# Side-chain swaps in a minibinder against a BrnT family toxin

A tryptophan in a loop is the most distinctive residue of this site on a BrnT family toxin. Nearby strands offer hydrophobic side chains, with several charged residues around them.

Target sequence: MRLTFDPAKNARNIQERGLPFTMVENFDWQHALIMEDTRQDYGERRFRAFGRIEDRLFAMVFTTRDDALHIISFRKANKREEKRYGQSN

Starting 91-residue minibinder: NNKTNKMLAFLAVLIYMKLLRLMGELLEESRRRGKKGKGYTFEQIREVLLKEKEKEVEKVLKKLTPKERKKFLEIIEKKWKTAMKRLKERM

Predicted starting complex, target first:
């Protein structure tokens, strides 16, 4: 799996959240809850996914580019999202 | 192994995302046709999505070993069932 991302966004996410985008290499895509992100017109199709890394649930916004996963944002899931994920799985 | 399973799951997700995109387009077209009493049935949309799934799955299978194919097809079947549930909900 090939990951791409804006280095500045990754650096900010490390500084503010302690979460390097490279953690997505361990994301559980098999059990992920995935939906299209239609909240804004981004000029490209974006997707939102909730999935586990080890025992913790994370939320990501991403798109695909030339068979790569392009990470736009990555954070821990909140309690509402954890509840929704548990009900869906 | 765990790295192989993650790769197979990701490949299945790429196909699933293409199917969700196509589903959205078909539902929008179906609603436009529905104003004239000519909206698509569930089975018509399902058949278009199935053909697209089969096409994309074949491309991936060509790159996989027999063991990987079995696991990949199991994951795809689960994603397909999820996609059909979503189609039912949106119609």
């Amino acid at each position: 799996m090939r990951l791409t991302f804006d280095p500045a966004k990754n650096a900010r996410n490390i500084q503010e959240r302690g979460l390097p985008f490279t953690m997505v290499e361990n994301f559980d895509w098999q059990h992920a809850l995935i939906m299209e992100d239609t909240r804004q017109d981004y000029g490209e199709r974006r997707f939102r996914a909730f999935g586990r890394i080890e025992d913790r649930l994370f939320a990501m916004v991403f798109t695909t580019r030339d068979d790569a996963l392009h990470i736009i944002s990555f954070r821990k899931a909140n309690k509402r999202e954890e509840k929704r994920y548990g009900q869906s799985n | 192994n765990n790295k192989t399973n993650k790769m197979l799951a990701f490949l299945a997700v790429l196909i699933y995302m293409k199917l969700l995109r196509l589903m959205g387009e078909l539902l929008e077209e179906s609603r436009r046709r529905g104003k004239k009493g000519k909206g698509y049935t569930f089975e018509q949309i399902r058949e278009v999505l199935l053909k697209e799934k089969e096409k994309e799955v074949e491309k991936v299978l060509k790159k996989l070993t027999p063991k990987e194919r079995k696991k990949f097809l199991e994951i795809i079947e689960k994603k397909w069932k999820t996609a059909m549930k979503r189609l039912k909900e949106r119609m």

Binder helix 1 runs from the loop holding the target's Trp29 across these strands, while helix 3 lies alongside. All structures and changes in binding come from computation, not from measurement. Each round is built on the running best, initially the starting design, and compared with it.

## Round 1: Ala9Ser + Phe10Gln

What happens when two nonpolar residues of binder helix 1 become polar?

Result: Predicted affinity is about unchanged, and neither swap is kept. Ala9 touches the target's Trp29 and Gln30, serine only Gln30. Phe10 rests against target Met1, Trp29 and Leu69, glutamine only against Met1. Binder Lys6 also lets go of target Asn26. New contacts may compensate: binder Leu14 reaches target Met1, and binder Glu28 and Arg90 form salt bridges with target Arg45 and Glu36, respectively.

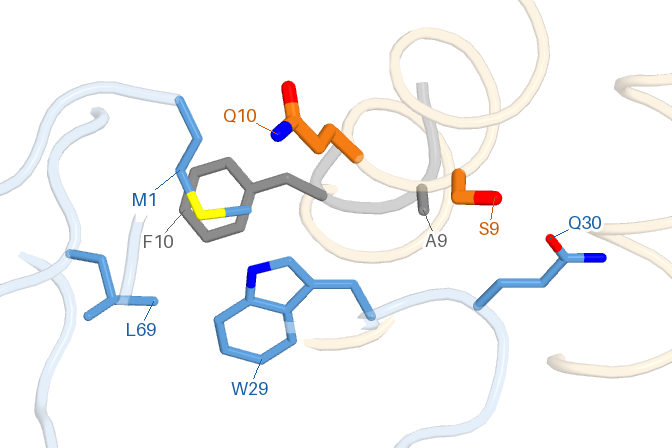
Ala9Ser + Phe10Gln, with old side chains gray, new ones orange, and target Met1, Trp29, Gln30 and Leu69 blue. Only one of the repeated predictions is pictured each time, with dashes for its possible hydrogen bonds; a bond that most other predictions lack is treated as absent in the text.

## Round 2: Ile75Ser + Lys79Asn

How do shorter, neutral polar side chains fare on binder helix 3?

Result: The pair is computed to be unfavorable and is dropped. Ile75 lies against target Gln30, while Lys79 grazes target Trp29, Gln30, Ala32 and Ile34. The variant has no reliable modelled placement, but its shorter side chains may fall short of the loop.

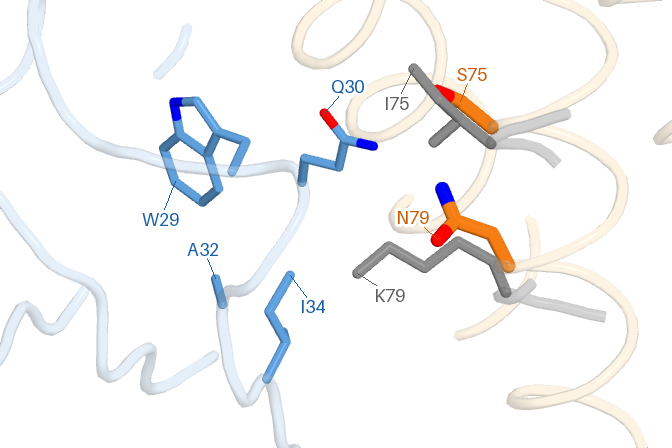
Ile75Ser + Lys79Asn beside target Trp29, Gln30, Ala32 and Ile34.

## Round 3: Lys79Glu + Arg86Ser

What if one positive charge on helix 3 is reversed and another removed?

Result: Predicted affinity decreases, so the starting design stays. Both original residues make only glancing contact, Arg86 with target Ile34 and Met35. The new contacts are uncertain, though glutamate could be repelled by backbone carbonyl oxygens in the target's Trp29 loop.

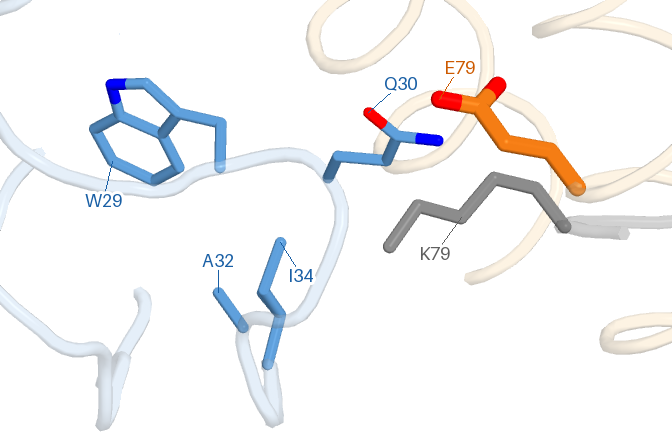
Lys79Glu with target Trp29, Gln30, Ala32 and Ile34.

## Round 4: Lys6Glu + Leu20Arg

What follows from an acid early in helix 1 and an arginine farther along?

Result: Predicted affinity decreases sharply, and both swaps are discarded. Lys6 hydrogen-bonds to target Asn26, whereas Leu20 has no consistent partner. The variant cannot be placed with confidence. Glutamate's inability to donate a hydrogen bond may matter, as may a new charge near the target's hydrophobic strands.

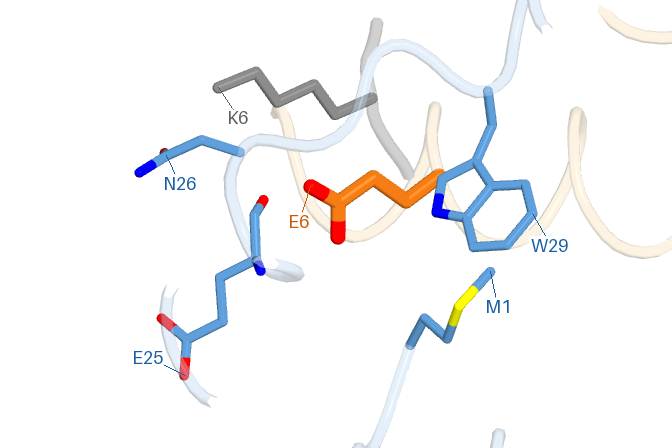
Lys6Glu near target Met1, Glu25, Asn26 and Trp29.

## Round 5: Ala9Arg + Lys79Thr

How does the binder respond when position 9 grows and position 79 shrinks?

Result: This combination is computed to be strongly unfavorable and is set aside. Ala9 fits its methyl group against target Trp29 and Gln30. No dependable complex emerges, so crowding by the long arginine is only an inference, and threonine may contribute too.

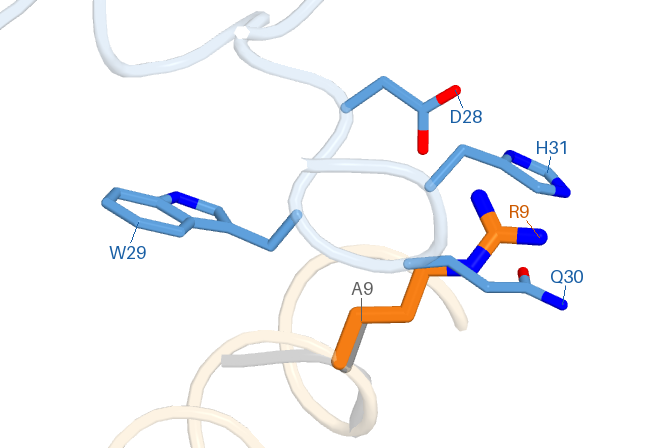
Ala9Arg, with the variant laid onto the earlier design's pose, beside target Asp28, Trp29, Gln30 and His31.

## Round 6: Lys6His + Tyr16Phe

What comes of giving binder position 6 a ring and removing the hydroxyl at 16?

Result: Predicted affinity decreases, leaving the running best as it is. Tyr16 leans on target Ile34, a contact phenylalanine could in principle keep, while histidine may miss lysine's hydrogen bond to target Asn26. With the variant's position unresolved, the cause stays open.

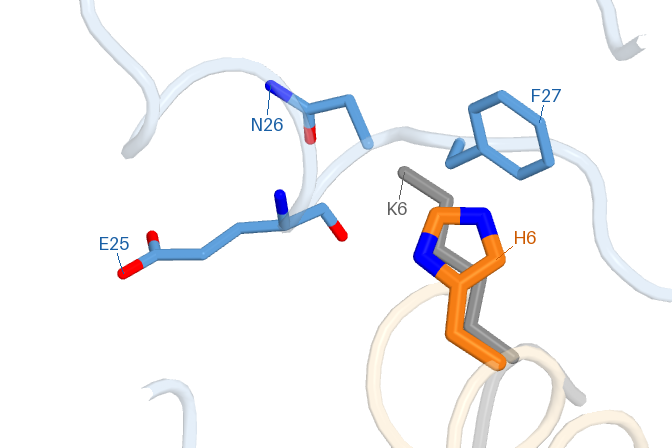
Lys6His alongside target Glu25, Asn26 and Phe27.

## Round 7: Phe10Met + Arg21Lys

What do two helix 1 swaps do when one preserves hydrophobicity and the other charge?

Result: They are computed to be roughly neutral and are not carried forward. Flexible, nonpolar methionine covers the same target residues as Phe10: Met1, Trp29 and Leu69. Lys21 still touches target Arg45, without Arg21's close approach of like charges. Binder Leu14 gains contact with target Met1 and binder Lys79 hydrogen-bonds to the target's Gln30 backbone, while binder Lys6 loses its packing against target Asn26.

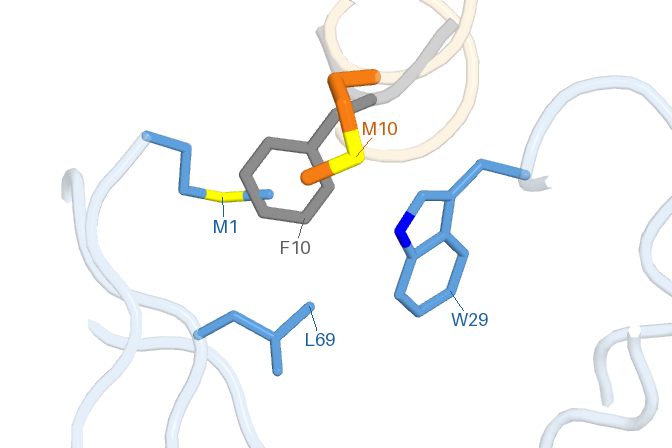
Phe10Met among target Met1, Trp29 and Leu69.

## Round 8: Lys6Ser + Lys71Arg

What if a helix 1 lysine becomes serine and a helix 3 lysine becomes arginine?

Result: The swaps are computed to be unfavorable, and neither stays. Lys71 only brushes target Gln30. Serine may be too short to replace the hydrogen bond from Lys6 to target Asn26, but there is no trustworthy model of the new contacts.

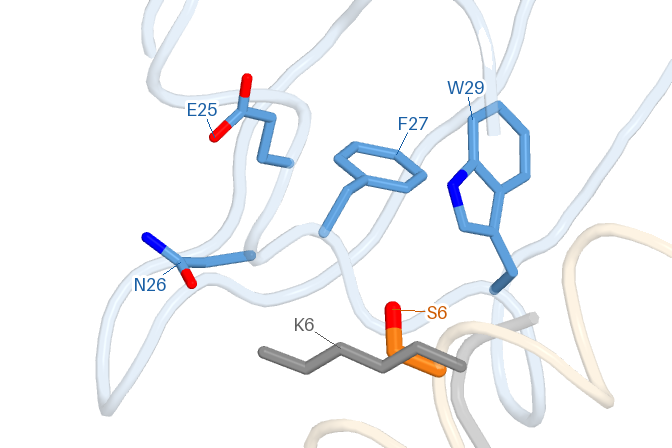
Lys6Ser with target Glu25, Asn26, Phe27 and Trp29.

## Round 9: Ala9Trp + Val13Phe

How do aromatic rings fare opposite the target's tryptophan?

Result: Predicted affinity decreases, and the small residues remain. Binder Ala9 and Val13 both sit against target Trp29, with Val13 also meeting target Ile34. The variant finds no clear placement, plausibly because large rings hold helix 1 away from the surface.

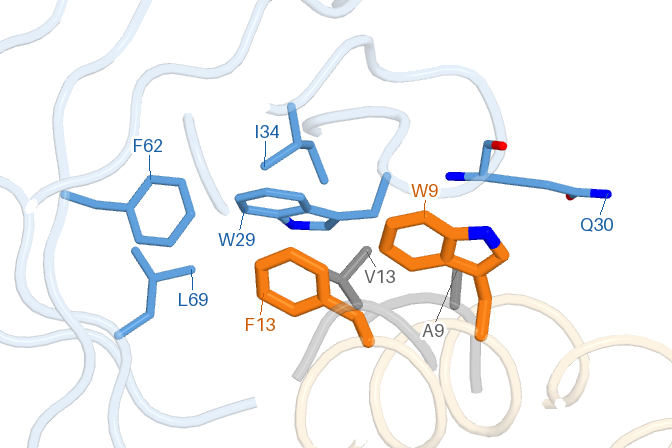
Ala9Trp + Val13Phe near target Trp29, Gln30, Ile34, Phe62 and Leu69.

## Round 10: Val13Leu + Leu20Val

What happens when a valine and a leucine on helix 1 trade places?

Result: The exchange is computed to be unfavorable and is dropped. Val13 nestles against target Trp29 and Ile34, while Leu20 lacks a lasting contact. That suggests limited room at position 13, although the variant's geometry is uncertain and neither swap is tested alone.

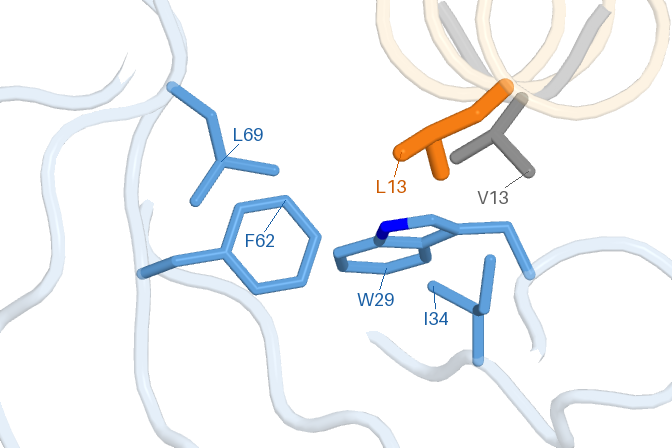
Val13Leu beside target Trp29, Ile34, Phe62 and Leu69.

## Round 11: Lys6Asn + Lys79Arg

What if two binder lysines facing the tryptophan loop become asparagine and arginine?

Result: Predicted affinity increases greatly, and this variant becomes the running best. Where Lys6 bonds to target Asn26, Asn6 hydrogen-bonds to the backbone of target Phe27 and Trp29. Where Lys79 merely skims the loop, Arg79 hydrogen-bonds to the backbone of target Trp29 and Ala32.

Asparagine's amide can both donate and accept hydrogen bonds, and arginine's broad guanidinium can donate to more than one carbonyl. Together they appear to grip the loop from both helices, though their shares of the gain cannot be separated.

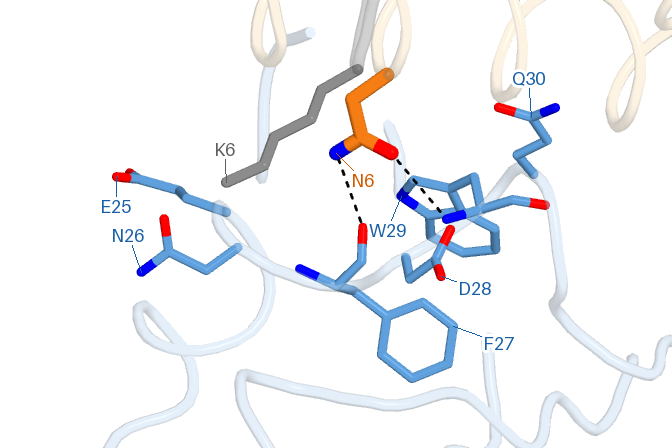
Lys6Asn with the target stretch from Glu25 to Gln30.

## Round 12: Asn6Trp + Met17Tyr

How does the new running best respond to two aromatics on helix 1?

Result: The pair is computed to be highly unfavorable and is not kept. Tryptophan lacks the amide through which Asn6 binds the target backbone, and rigid tyrosine may not fit where Met17 meets target Phe47, Phe62 and Thr64. Both explanations are tentative, since no convincing complex is obtained.

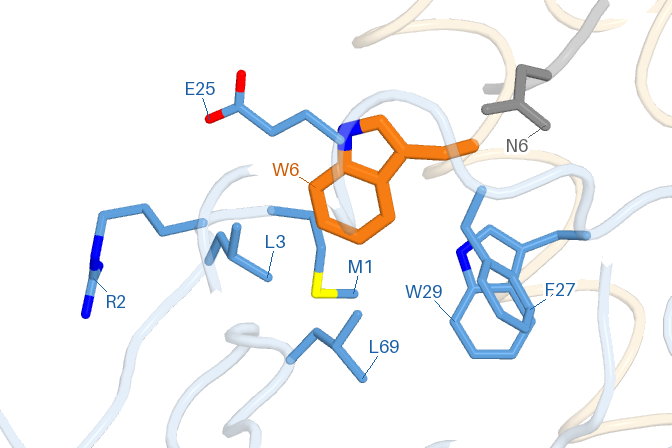
Asn6Trp near target Met1, Glu25, Phe27, Trp29 and Leu69.

## Round 13: Lys71Leu + Arg79Lys

What happens when binder position 71 turns nonpolar and 79 returns to lysine?

Result: Predicted affinity decreases steeply, so the round 11 design stands. Lys79 hydrogen-bonds to the backbone of target Gln30 in place of Trp29 and Ala32. Leu71 has no stable contact, giving up only a faint one with target Gln30. The loss therefore probably stems from position 79, where positive charge alone seems insufficient.

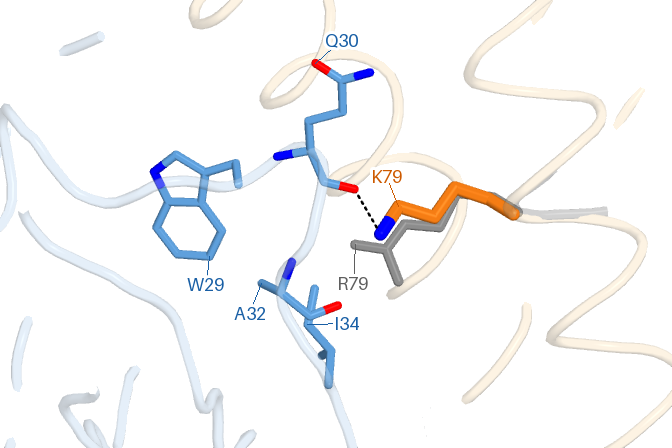
Arg79Lys beside target Trp29, Gln30, Ala32 and Ile34.

## Round 14: Met17Val + Arg86Val

What does placing a valine on each of helices 1 and 3 do?

Result: The swaps are computed to be favorable, and both join the running best. Val17 keeps methionine's contacts with target Phe47, Phe62 and Thr64, while position 86 has no regular partner before or after. Elsewhere, binder Lys18 gains a salt bridge with target Asp67. Binder Arg21 now lies against target Phe47, hydrogen-bonds to target Thr64 and no longer holds its charge close to target Arg45. The compact Val17 may let its neighbours settle, but an effect of Val86 cannot be excluded.

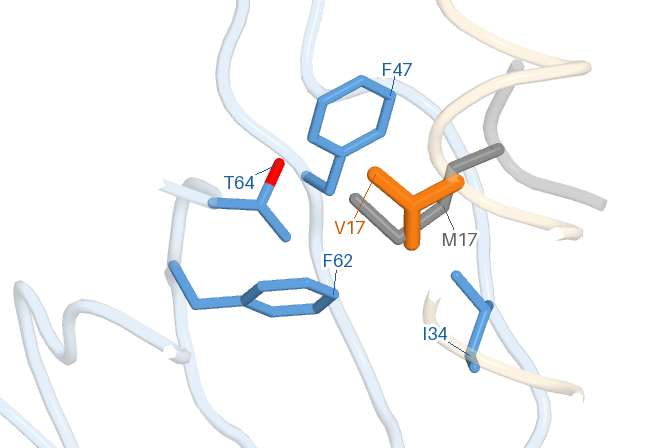
Met17Val among target Ile34, Phe47, Phe62 and Thr64.

## Round 15: Leu14Lys + Tyr16Leu

What if helix 1 gains a positive charge and trades a ring for leucine?

Result: Predicted affinity decreases, and the round 14 design is retained. Leu14 touches target Asp67, and Lys14 forms a salt bridge with it. However, binder Lys18 loses its own bridge to that aspartate, so one ion pair simply replaces another. Leu16 still meets target Ile34, perhaps less snugly than tyrosine.

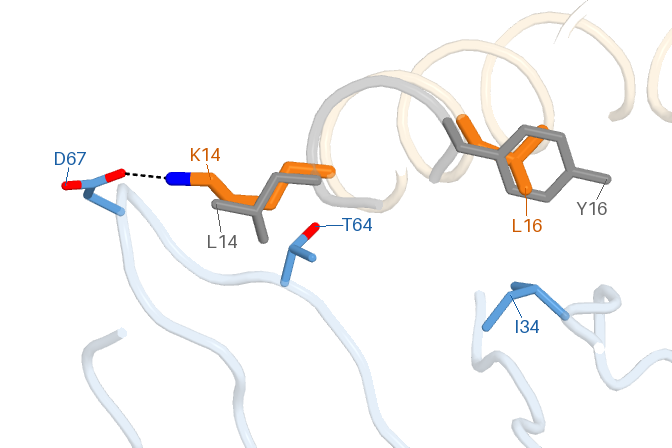
Leu14Lys + Tyr16Leu with target Ile34, Thr64 and Asp67.

## Round 16: Asn6Phe + Arg21Tyr

How do aromatics fare in place of two polar residues on helix 1?

Result: They are computed to be strongly unfavorable and are discarded. Phe6 rests on target Glu25, Asn26 and Trp29 but cannot make asparagine's hydrogen bonds to the backbone. Tyr21 keeps contact with target Arg45 yet loses the target's Phe47 and the hydrogen bond to Thr64. Ring packing apparently does not repay these losses.

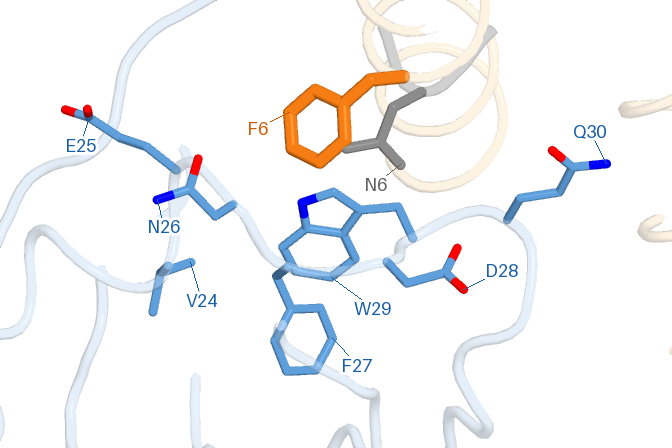
Asn6Phe with the target stretch from Val24 to Gln30.

## What this target wants from a binder

The best design overall comes from round 14 and carries Lys6Asn + Met17Val + Lys79Arg + Arg86Val. Its predicted affinity is far above that of the start, and its interface is modelled with confidence.

Final sequence: NNKTNNMLAFLAVLIYVKLLRLMGELLEESRRRGKKGKGYTFEQIREVLLKEKEKEVEKVLKKLTPKERKKFLEIIEKRWKTAMKVLKERM

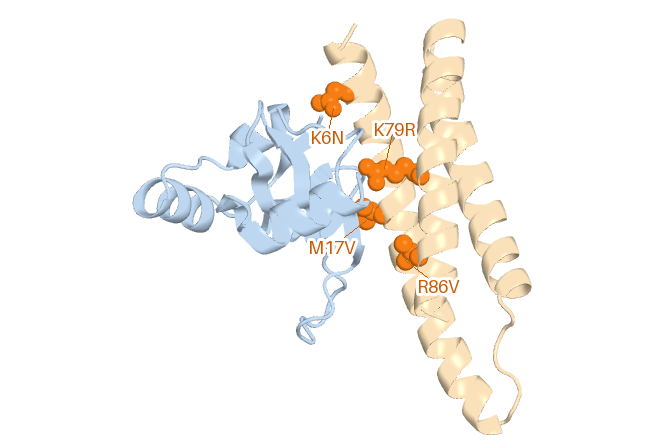
The whole final complex, with the target pale blue, the binder pale orange and side chains that differ from the start as orange spheres.

The predictions favor hydrogen bonds to the backbone of the target's Trp29 loop, made by asparagine at binder position 6 and arginine at 79. They also favor compact nonpolar residues along helix 1: Ala9 and Val13 against target Trp29, and Val17 against target Phe47, Phe62 and Thr64. Binder Tyr16 covers target Ile34. Position 10 seems more tolerant, with phenylalanine or methionine making the same contacts.

Around this core, the favored design pairs binder Lys18, Glu28 and Arg90 with target Asp67, Arg45 and Glu36, respectively, while binder Arg21 both packs and hydrogen-bonds on the target's strands.

The predictions argue against bulky residues at binder positions 9, 13 and 17, aromatics or glutamate at 6, replacing arginine at 79, and a second lysine competing for target Asp67. Because every swap comes in a pair, these single-position preferences remain inferences.